Engineer: The binder covers a patch of strands and loops that is acidic on one side and rich in histidine and aromatic side chains on the other. What is this protein, and where do we start?

Target, a Rieske domain-containing protein from Pseudomonadota: MDKKQAASEWIRVCNITEIPDDMGFKLQIENDYAIAAFRVGQEYFVVEDKCTHGAASLSEGFIEGFEIECPFHGGKFDLRSGKPTAFPCTLSIQTHEVRIEENALYALIYLDKIQPENNDR
Starting antibody Fv, VH then VL: VH: EVQLVESGGGLVQPGGSLRLSCAASGFDFRRAIIHWVRQAPGKGLEWVAYILVKTGTSDYADSVKGRFTISADTSKNTAYLQMNSLRAEDTAVYYCSRLPYDNEDNSLKAYWGQGTLVTVSS VL: DIQMTQSPSSLSASVGDRVTITCRASQAIDNDLAWYQQKPGKAPKLLIYAADKLQSGVPSRFSGSGSGTDFTLTISSLQPEDFATYYCQSTYGKLTFGQGTKVEIK

Co-folded model of the target and the binder:
Amino acid sequence: MDKKQAASEWIRVCNITEIPDDMGFKLQIENDYAIAAFRVGQEYFVVEDKCTHGAASLSEGFIEGFEIECPFHGGKFDLRSGKPTAFPCTLSIQTHEVRIEENALYALIYLDKIQPENNDR
Amino acid sequence: EVQLVESGGGLVQPGGSLRLSCAASGFDFRRAIIHWVRQAPGKGLEWVAYILVKTGTSDYADSVKGRFTISADTSKNTAYLQMNSLRAEDTAVYYCSRLPYDNEDNSLKAYWGQGTLVTVSS
Amino acid sequence: DIQMTQSPSSLSASVGDRVTITCRASQAIDNDLAWYQQKPGKAPKLLIYAADKLQSGVPSRFSGSGSGTDFTLTISSLQPEDFATYYCQSTYGKLTFGQGTKVEIK
């Protein structure tokens, strides 16, 4: 359970056709926060782009079923839950609720992740 | 078995150009990050550049930025280091390398080629 | 970029000695640190990855520790074949090497 009931906004991520079959689509939201969108079959997922293990972009990683493998160190996350599924990743990544409207993918972004101070660093 | 074989080294004049190749086998090249690391005679190891083969994303040490270009050709399982505007301080053995990682079902050793010597001298 | 500072630059020790080499990163790099051994005329050989994980085939007298900015390679009982230069390497983002530590056996 999230400890915090933060205000949030739906943000347009991309047209679903912009999401590659074999990698993610990256969207930079703030200087320190980016999200990655993935398509698996007919389902769509949005997670934070930065691997929690290190400074790597998950949008450039390798998709295997519902898992995304970090390209630098081989750690993995479940795209549905954000939970780590393979070492060296031990901390979950943030997931974002999605919806599709008129072939555009939207993600629900919590304001505490994108406030001017960027406190997660 | 994993192999990385560097080639293309030789003697070149200052200001000249040279292209190094790194032929890879024994692993899925598209999933790899290939690094170039160099070692000047009697000196330590210096990272030069990497390429994430799948996406072409690359980066460079400040000492070579603007002069060197790393690339990869997945049809040949080969990475390249194009070196332009060469200087005496670029004289080194150049290694290509692949980083290790370990997940629950997959352990990957670090792999290094044998190195290729580049000499920049008048 | 991350800078890696190794200490000492060289040392001499006897067979059986405990040897400790330190490496400091200019910023936190979590556990993204590797240790390599290099003998003259050879490519580097990985000893430790992820700060404290022993690479397969490496003798158990080698160990790594630390996280964040301060890391240590330990050889618990130095052997004659351990004559070499040792490098730490950040694997956080860009790769950077320490300047090396030459270990000489008396």
């Amino acid at each position: 359970m999230d400890k915090k009931q933060a205000a949030s906004e739906w943000i347009r991520v991309c047209n679903i056709t912009e999401i590659p079959d074999d990698m993610g689509f990256k969207l930079q939201i703030e200087n320190d926060y980016a999200i990655a969108a993935f398509r698996v079959g007919q389902e769509y997922f949005v997670v934070e782009d930065k691997c929690t293990h290190g400074a790597a972009s998950l949008s450039e990683g390798f998709i295997e079923g519902f898992e995304i493998e970090c390209p630098f160190h081989g750690g993995k996350f479940d795209l549905r839950s954000g939970k780590p599924t393979a070492f060296p990743c031990t901390l979950s990544i943030q997931t974002h609720e999605v919806r599709i409207e008129e072939n555009a993918l939207y993600a629900l972004i919590y304001l505490d992740k994108i406030q001017p101070e960027n406190n997660d660093r | 078995e994993v192999q990385l074989v560097e080639s293309g080294g030789g003697l070149v004049q200052p200001g000249g150009s040279l292209r190094l190749s790194c032929a890879a086998s024994g692993f899925d090249f598209r999933r790899a990050i290939i690094h170039w690391v160099r070692q000047a005679p009697g000196k330590g190891l210096e990272w030069v550049a990497y390429i994430l083969v799948k996406t072409g994303t690359s980066d460079y040490a400040d000492s070579v930025k603007g002069r060197f270009t790393i690339s990869a050709d997945t049809s040949k399982n080969t990475a390249y280091l194009q070196m332009n505007s060469l200087r005496a301080e670029d004289t080194a053995v150049y290694y290509c390398s692949r980083l290790p990682y370990d997940n629950e079902d997959n352990s990957l050793k670090a792999y290094w080629g044998q190195g290729t010597l580049v000499t920049v001298s008048s | 970029d991350i800078q890696m500072t190794q200490s000492p630059s060289s040392l001499s020790a006897s067979v059986g000695d405990r040897v400790t080499i330190t490496c400091r990163a200019s910023q936190a790099i979590d556990n993204d640190l590797a240790w390599y051994q290099q003998k003259p005329g050879k490519a580097p050989k990985l000893l430790i990855y992820a700060a404290d994980k022993l690479q397969s085939g490496v003798p158990s007298r080698f160990s790594g520790s630390g996280s964040g900015t301060d890391f240590t390679l330990t050889i618990s009982s130095l052997q004659p074949e351990d004559f070499a230069t040792y490098y730490c390497q950040s694997t956080y983002g860009k790769l950077t090497f320490g300047q090396g530590t030459k270990v000489e056996i008396k």

Analyst: Rieske domains typically hold an iron-sulphur cluster. Everything here is computed, not measured: the structures are models, and a calculation decides whether each change is said to strengthen, weaken or preserve binding. Residues are numbered sequentially along each chain.

In the starting model, VH does most of the work. R31 pairs with the target's E69 and lies against F62, while I33 and Y50 rest on F72. In CDR-H2, L52 touches E60 and P71, K54 hydrogen-bonds to the backbone of D22 and G61, and T55 and T57 both hydrogen-bond to E60. In CDR-H3, Y101 reaches E69 and N103 bonds to the backbone of G74. VL adds contacts around H53, G54, H73 and F87. This is the first template.

Engineer: Take two VL positions together, D32S in CDR-L1 and T91D in CDR-L3. What happens?

Analyst: The design ranks better than the template and replaces it. D32 hydrogen-bonded to the target's H53; S32 makes only marginal contact with H53 and G54. At 91, the threonine used its backbone to bond to H73, whereas the aspartate's side chain now makes a hydrogen bond there and lies against the ring. VH N103 loses its bond to the backbone of G74. An acid beside a histidine is a plausible source of the gain, but the two changes came together, so neither can be credited alone.

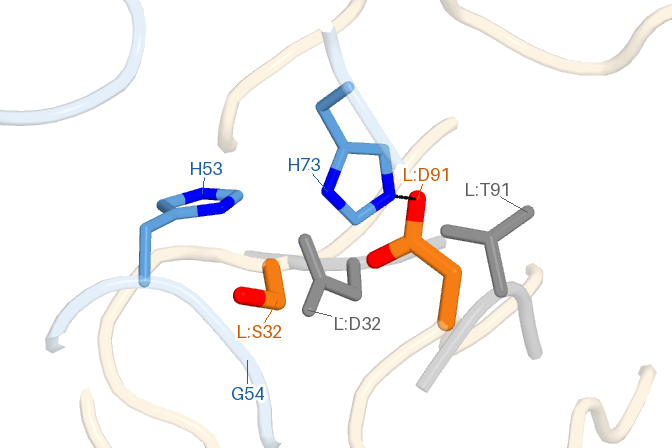
Close-up of VL D32S/T91D near target H53, G54 and H73, with old side chains gray, new ones orange and target residues blue. Each close-up shows one of several predicted models, with close polar atoms joined by dashes; the text goes by what most predictions agree on, which may be fewer bonds.

Engineer: From that template, change VH Y50L in CDR-H2 and VL S32R in CDR-L1. One trades an aromatic ring for a smaller greasy side chain; the other adds a positive charge.

Analyst: This design underperforms the template in silico by a wide margin, so the template stays. Y50 rested on the target's F72, and L50 hardly reaches it. R32, by contrast, gains a hydrogen bond to H53 and contact with H53 and H73. Those new VL contacts evidently don't rescue the design. Losing the aromatic contact with F72 may explain the drop, though the pair doesn't separate the two changes.

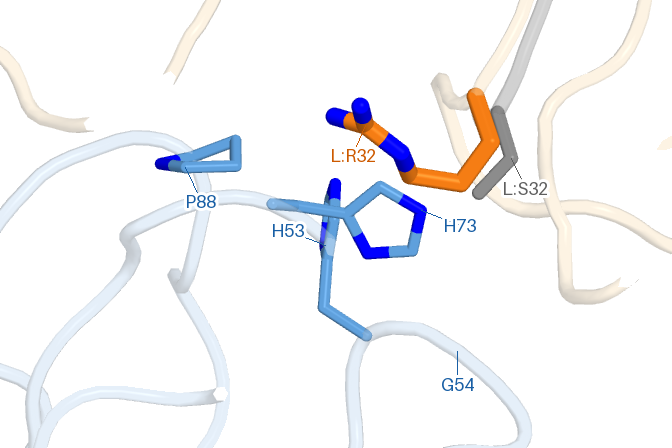
Close-up of VL S32R with target H53, G54, H73 and P88.

Engineer: Now a single VL change in CDR-L3, Y92D: a large ring becomes a small acid.

Analyst: It ranks level with the template, which is kept. Y92 sat against the target's G54, and D92 has no lasting contact with the target. Elsewhere, VH N103 regains its hydrogen bond to the backbone of G74 and touches that residue, while VH Y101 comes away from F72. These shifts may offset one another, but the contacts alone can't prove it.

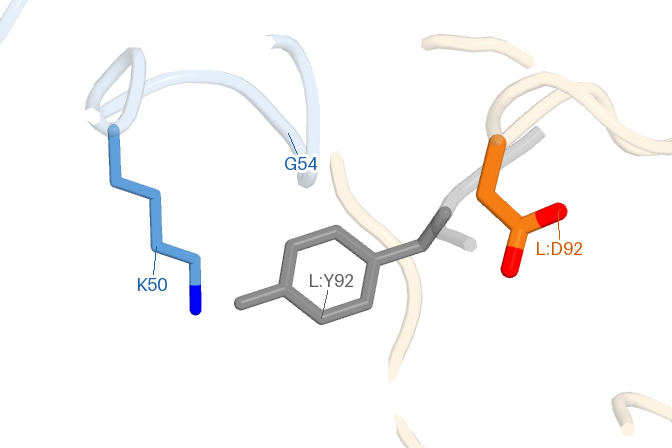
Close-up of VL Y92D with target K50 and G54.

Engineer: Next, two VH changes: R31I in CDR-H1 and E104L in CDR-H3. Both swap a charged side chain for a greasy one.

Analyst: By the model, this design is far less likely to bind, and the template remains. R31 had a salt bridge to the target's E69 and contact with F62, while E104 had no steady contact with the target. With both changed, the model can't place the binder reliably, so there are no new contacts to interpret. Isoleucine can't replace the arginine's positive charge next to an acid, which is a likely cause, but E104L came along too.

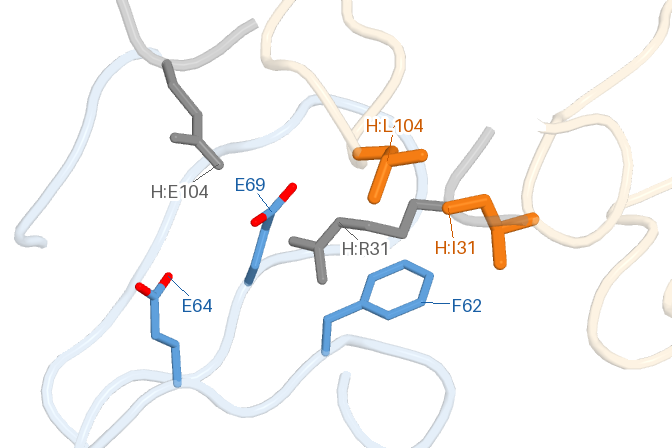
Close-up of VH R31I/E104L with target F62, E64 and E69.

Engineer: What about VH R31V with VL D91Q? Valine is uncharged, and glutamine keeps polarity but drops the acid's charge.

Analyst: Much worse than the template, in the model's ranking, so nothing is carried forward. R31 loses its charged partnership with the target's E69, and D91 had been bonding to H73. Again the predicted placement is unreliable, so neither replacement can be said to make any particular contact. The missing positive charge is a reasonable suspect; the part played by D91Q stays open.

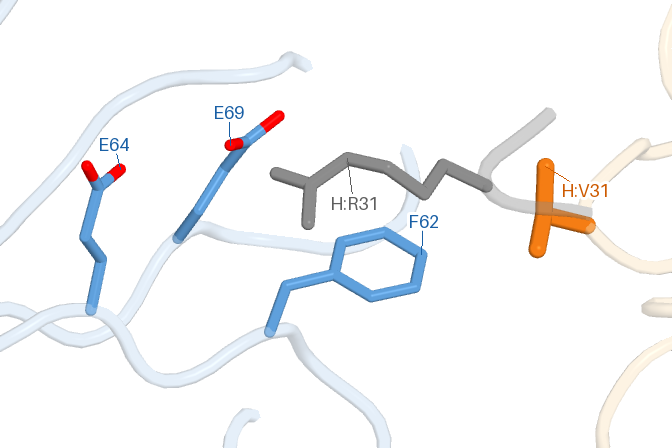
Close-up of VH R31V with target F62, E64 and E69.

Engineer: Back to VH position 50, this time Y50H, along with L108V in CDR-H3. Histidine is still a ring, but a smaller and more polar one.

Analyst: The design ranks far worse, and the template holds. Y50 rested on the target's F72; H50 only grazes it. L108 had no steady contact with the target, and neither does V108. The damage spreads to VH Y101, which loses its hydrogen bond to E69 and its contacts with F72 and H73. The smaller, more polar ring may simply suit F72 less well, though L108V can't be formally excluded.

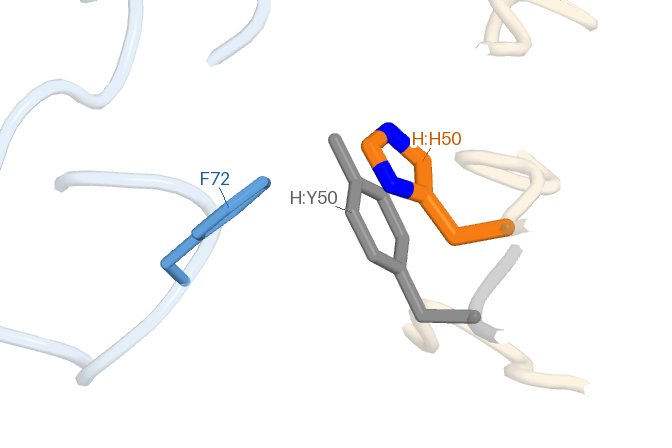
Close-up of VH Y50H with target F72.

Engineer: Return to VL position 92, now with Y92R, a long, positively charged side chain.

Analyst: No real difference: it performs on a par with the template in silico, and the template stays. Where Y92 touched G54, R92 touches both H53 and G54, and its side chain hydrogen-bonds to the backbone of H53. The contacts look richer, yet the predicted ranking doesn't improve, and they don't explain why.

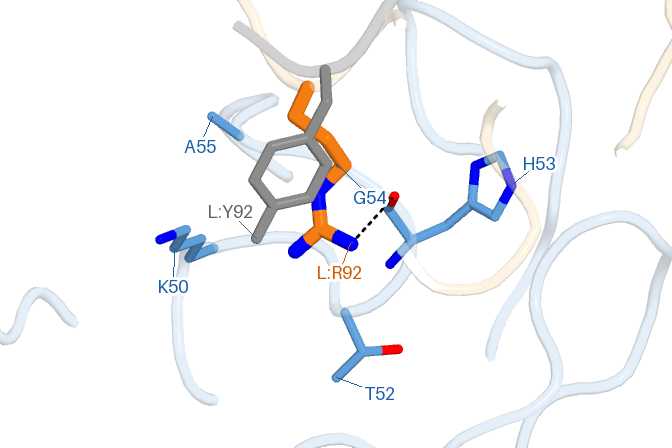
Close-up of VL Y92R with target K50, T52, H53, G54 and A55.

Engineer: Two VH cuts in size, then: I33A in CDR-H1 and N106G in CDR-H3.

Analyst: The pair comes out about equal to the template, so the template is unchanged. A33 still touches the target's F72, as I33 did, and VH L52 now reaches F72 as well. N106 had no steady contact, and G106 has only a faint one with F87. VL N31 loses a hydrogen bond to H53. The preserved greasy contact with F72 may be what keeps the smaller residue tolerable.

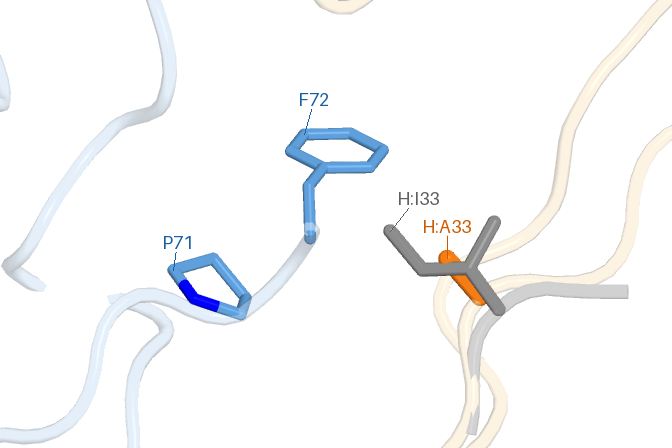
Close-up of VH I33A with target P71 and F72.

Engineer: Try VL Y92F, which keeps the ring and removes only the hydroxyl.

Analyst: The model sees it as neither more nor less likely to bind, and the template stands. F92 sits against the target's G54 just as Y92 did. VL N31 loses its hydrogen bond to H53, without a visible cost in the ranking. Keeping the ring keeps the local contact, so little change here is unsurprising.

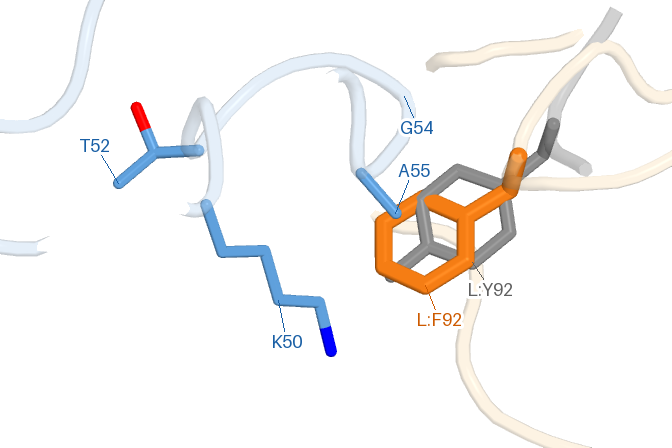
Close-up of VL Y92F with target K50, T52, G54 and A55.

Engineer: And VH L108T alone, in CDR-H3, greasy to polar?

Analyst: It matches the template in the predictions, and the template is retained. Neither L108 nor T108 has a steady contact with the target, which fits the flat result. The one difference is that VH N103 now touches G74.

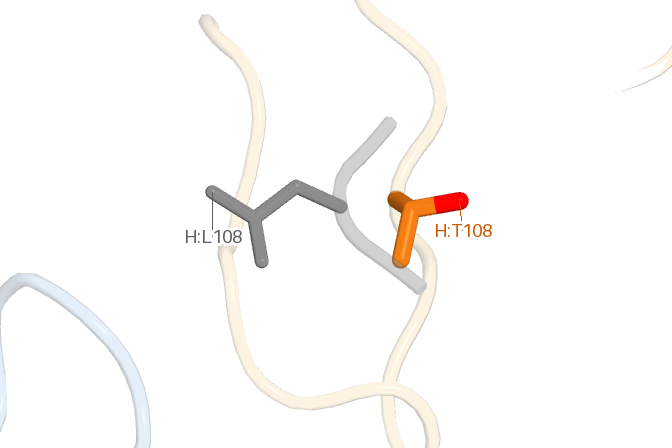
Close-up of VH L108T, with the old binder laid onto the new pose and no target residue close enough to be drawn.

Engineer: Now neighbouring CDR-H3 residues in VH: Y101G/D102Y. In effect, the aromatic ring moves one place along.

Analyst: Overall, it ranks about the same, so the template carries on. Y101 had a hydrogen bond to the target's E69 and contacts with F72, H73 and G74; G101 has no lasting contact. D102 paired backbone to backbone with H73, and Y102 instead rests against that histidine. The new ring may partly compensate for the lost one, but only the pair was tested.

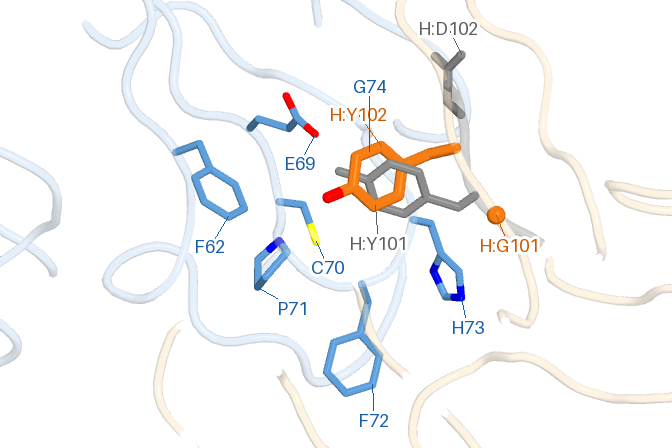
Close-up of VH D102Y/Y101G with target F62, E69, C70, P71, F72, H73 and G74.

Engineer: Combine VH T55P in CDR-H2 with VL Y49S in the framework. Each removes something, a hydroxyl in one case and a ring in the other.

Analyst: The result is even with the template, which stays in place. T55 hydrogen-bonded to the target's E60; P55 can't do that through its side chain, but it touches M23 and E60. Y49 lay against F87, and S49 has no steady contact. Meanwhile VH L52 reaches F72, and N103 regains contact with G74 and a hydrogen bond to its backbone. Those gains may balance the losses.

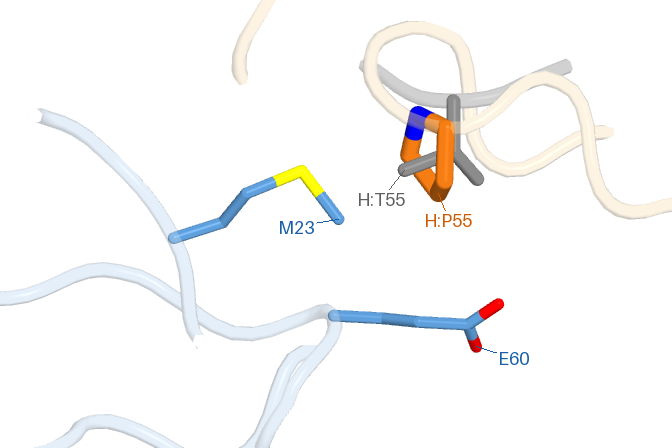
Close-up of VH T55P with target M23 and E60.

Engineer: Two VL changes next, S32A in CDR-L1 and Y49N in the framework.

Analyst: This one neither outperforms nor underperforms the template in silico, so we keep what we have. S32 made only marginal contact with the target's H53 and G54, and A32 grazes H53 alone. Y49 had rested on F87, while N49 has no lasting contact. Both positions look peripheral in this template, which would fit the small effect.

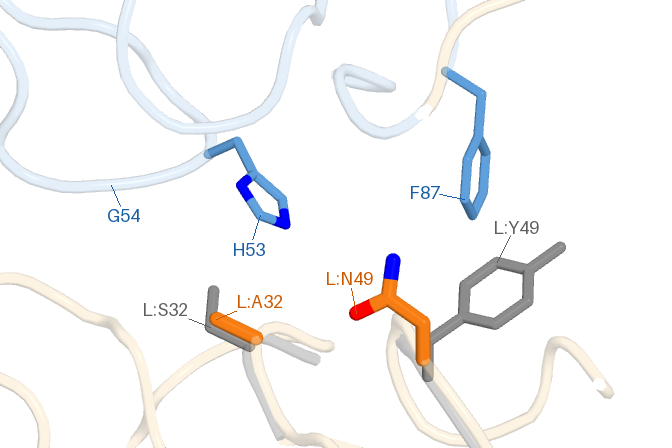
Close-up of VL S32A/Y49N with target H53, G54 and F87.

Engineer: Next is VH I33Q with VL D91Y: a polar side chain replaces a greasy one, and a ring replaces an acid.

Analyst: The design falls far below the template in the ranking, and the template survives. I33 rested on the target's F72, and D91 both bonded to H73 and touched it. The model gives no trustworthy placement for the new version, so its contacts can't be read. Polar glutamine may suit F72 poorly, but losing the acid at 91 could matter as well.

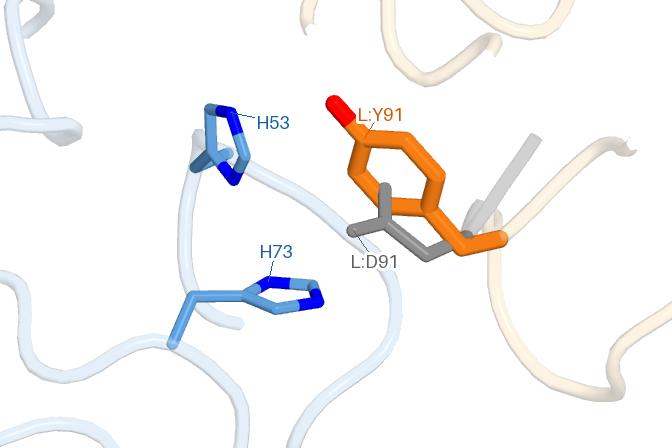
Close-up of VL D91Y with target H53 and H73.

Engineer: VH R31F, on its own. Could a big ring make up for the lost charge by using F62?

Analyst: Not according to the model: the design is far less likely to bind, and the template is kept. R31 combined a salt bridge to the target's E69 with contact against F62. Phenylalanine could in principle favor F62, but it offers E69 no positive charge. The predicted placement is again unreliable. Here nothing else changed, so the loss belongs to this position.

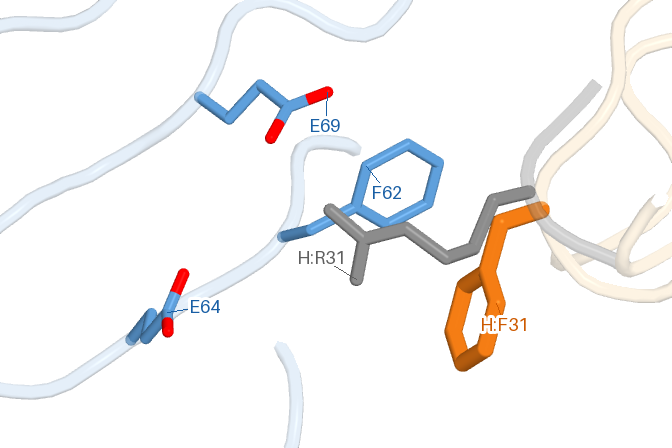
Close-up of VH R31F with target F62, E64 and E69.

Engineer: Then VH D102H in CDR-H3 with VL A50P in CDR-L2.

Analyst: On balance it ranks the same as the template, and the template remains. H102 keeps the backbone pairing with the target's H73 that D102 had, and adds contact with G74. P50 touches F87, as A50 did. With the main contacts preserved at both positions, a flat outcome makes sense.

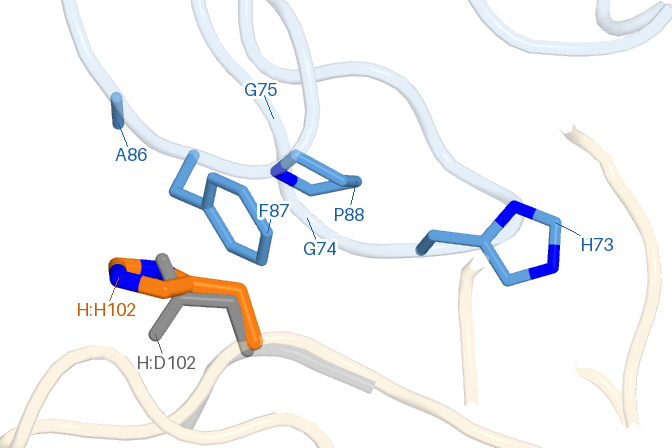
Close-up of VH D102H with target H73, G74, G75, A86, F87 and P88.

Engineer: What about VH P100R, at the start of the same loop? A rigid, neutral residue gives way to a long, positively charged one.

Analyst: It ranks far better and becomes the template. P100 made only slight contact with the target's F72 and H73, whereas R100 forms a salt bridge with E69. The binder's pose also shifts. VH Y101 gives up its hydrogen bond to E69 and its contacts with F72 and G74, but pairs backbone to backbone with H73 and touches F87. VH L52 gains F72. This is a single change, so the gain is its own; opposite charges meeting at E69 are the likeliest reason, though the new pose may contribute.

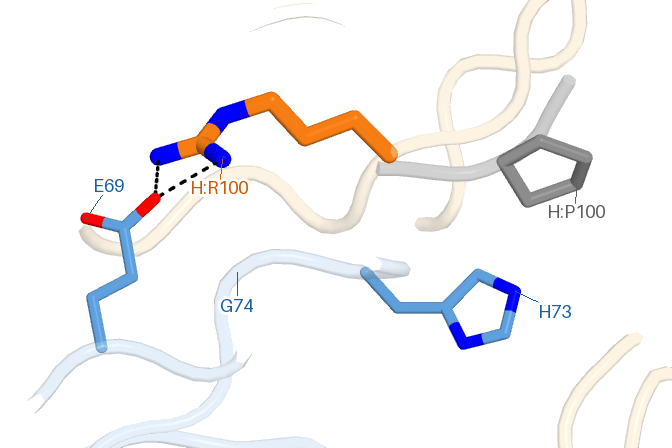
Close-up of VH P100R with target E69, H73 and G74.

Engineer: So which design finishes on top, and how does it differ from the start?

Analyst: The best overall carries VH P100R with VL D32S/T91D, and is predicted to be far better than the start.

Best design, VH then VL: VH: EVQLVESGGGLVQPGGSLRLSCAASGFDFRRAIIHWVRQAPGKGLEWVAYILVKTGTSDYADSVKGRFTISADTSKNTAYLQMNSLRAEDTAVYYCSRLRYDNEDNSLKAYWGQGTLVTVSS VL: DIQMTQSPSSLSASVGDRVTITCRASQAIDNSLAWYQQKPGKAPKLLIYAADKLQSGVPSRFSGSGSGTDFTLTISSLQPEDFATYYCQSDYGKLTFGQGTKVEIK

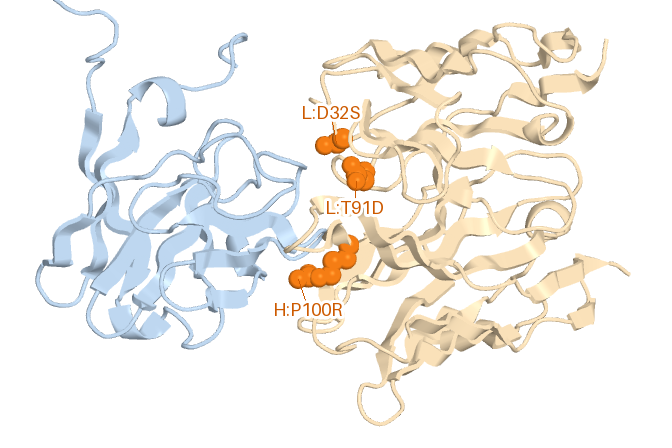
The whole final complex, with the target pale blue, the binder pale orange and the side chains that differ from the start shown as orange spheres.

Engineer: What does this target want from a binder?

Analyst: Above all, the predictions favor positive charge facing the acidic side. In the final model, VH R31 pairs with the target's E64 and E69, and R100 joins it at E69. Keep arginine at 31: isoleucine, valine and phenylalanine all rank far worse there, and phenylalanine does so alone.

Next, F72 wants greasy or aromatic company. Tyrosine is the favored choice at VH 50, since leucine and histidine both come with large losses, though each was tested in a pair. At VH 33, alanine is tolerated alongside N106G, while glutamine appears in a failing pair, so a nonpolar side chain is the safer choice.

In CDR-H2, K54 bonds to the backbone of D22 and G61, and T55 and T57 bond to E60. K54 and T57 were never varied, so their importance is inferred from contacts alone. T55 isn't strictly required, as proline was tolerated in a pair.

Some positions give more freedom. VL 92 accepts an acid, a base or a plain ring with little predicted effect, and VH 108 accepts threonine. VH 101 and 102 tolerated a paired swap, and 102 also took histidine in another pair. VL 49 tolerated small polar residues in pairs.

VL 91 deserves more caution. Aspartate arrived in a better-ranked pair, and glutamine and tyrosine in failing ones, but always with another change; in the final model D91 isn't among the main contacts. VL 32 has no clear preference either: serine bonds to H53 in the final model, yet alanine was tolerated in a pair, and arginine's extra contacts didn't save its design.

So the predictions favor guarding the arginines near E69 and the tyrosine on F72, and avoiding uncharged replacements at VH 31. They also warn against counting contacts: several designs gained some without ranking any better.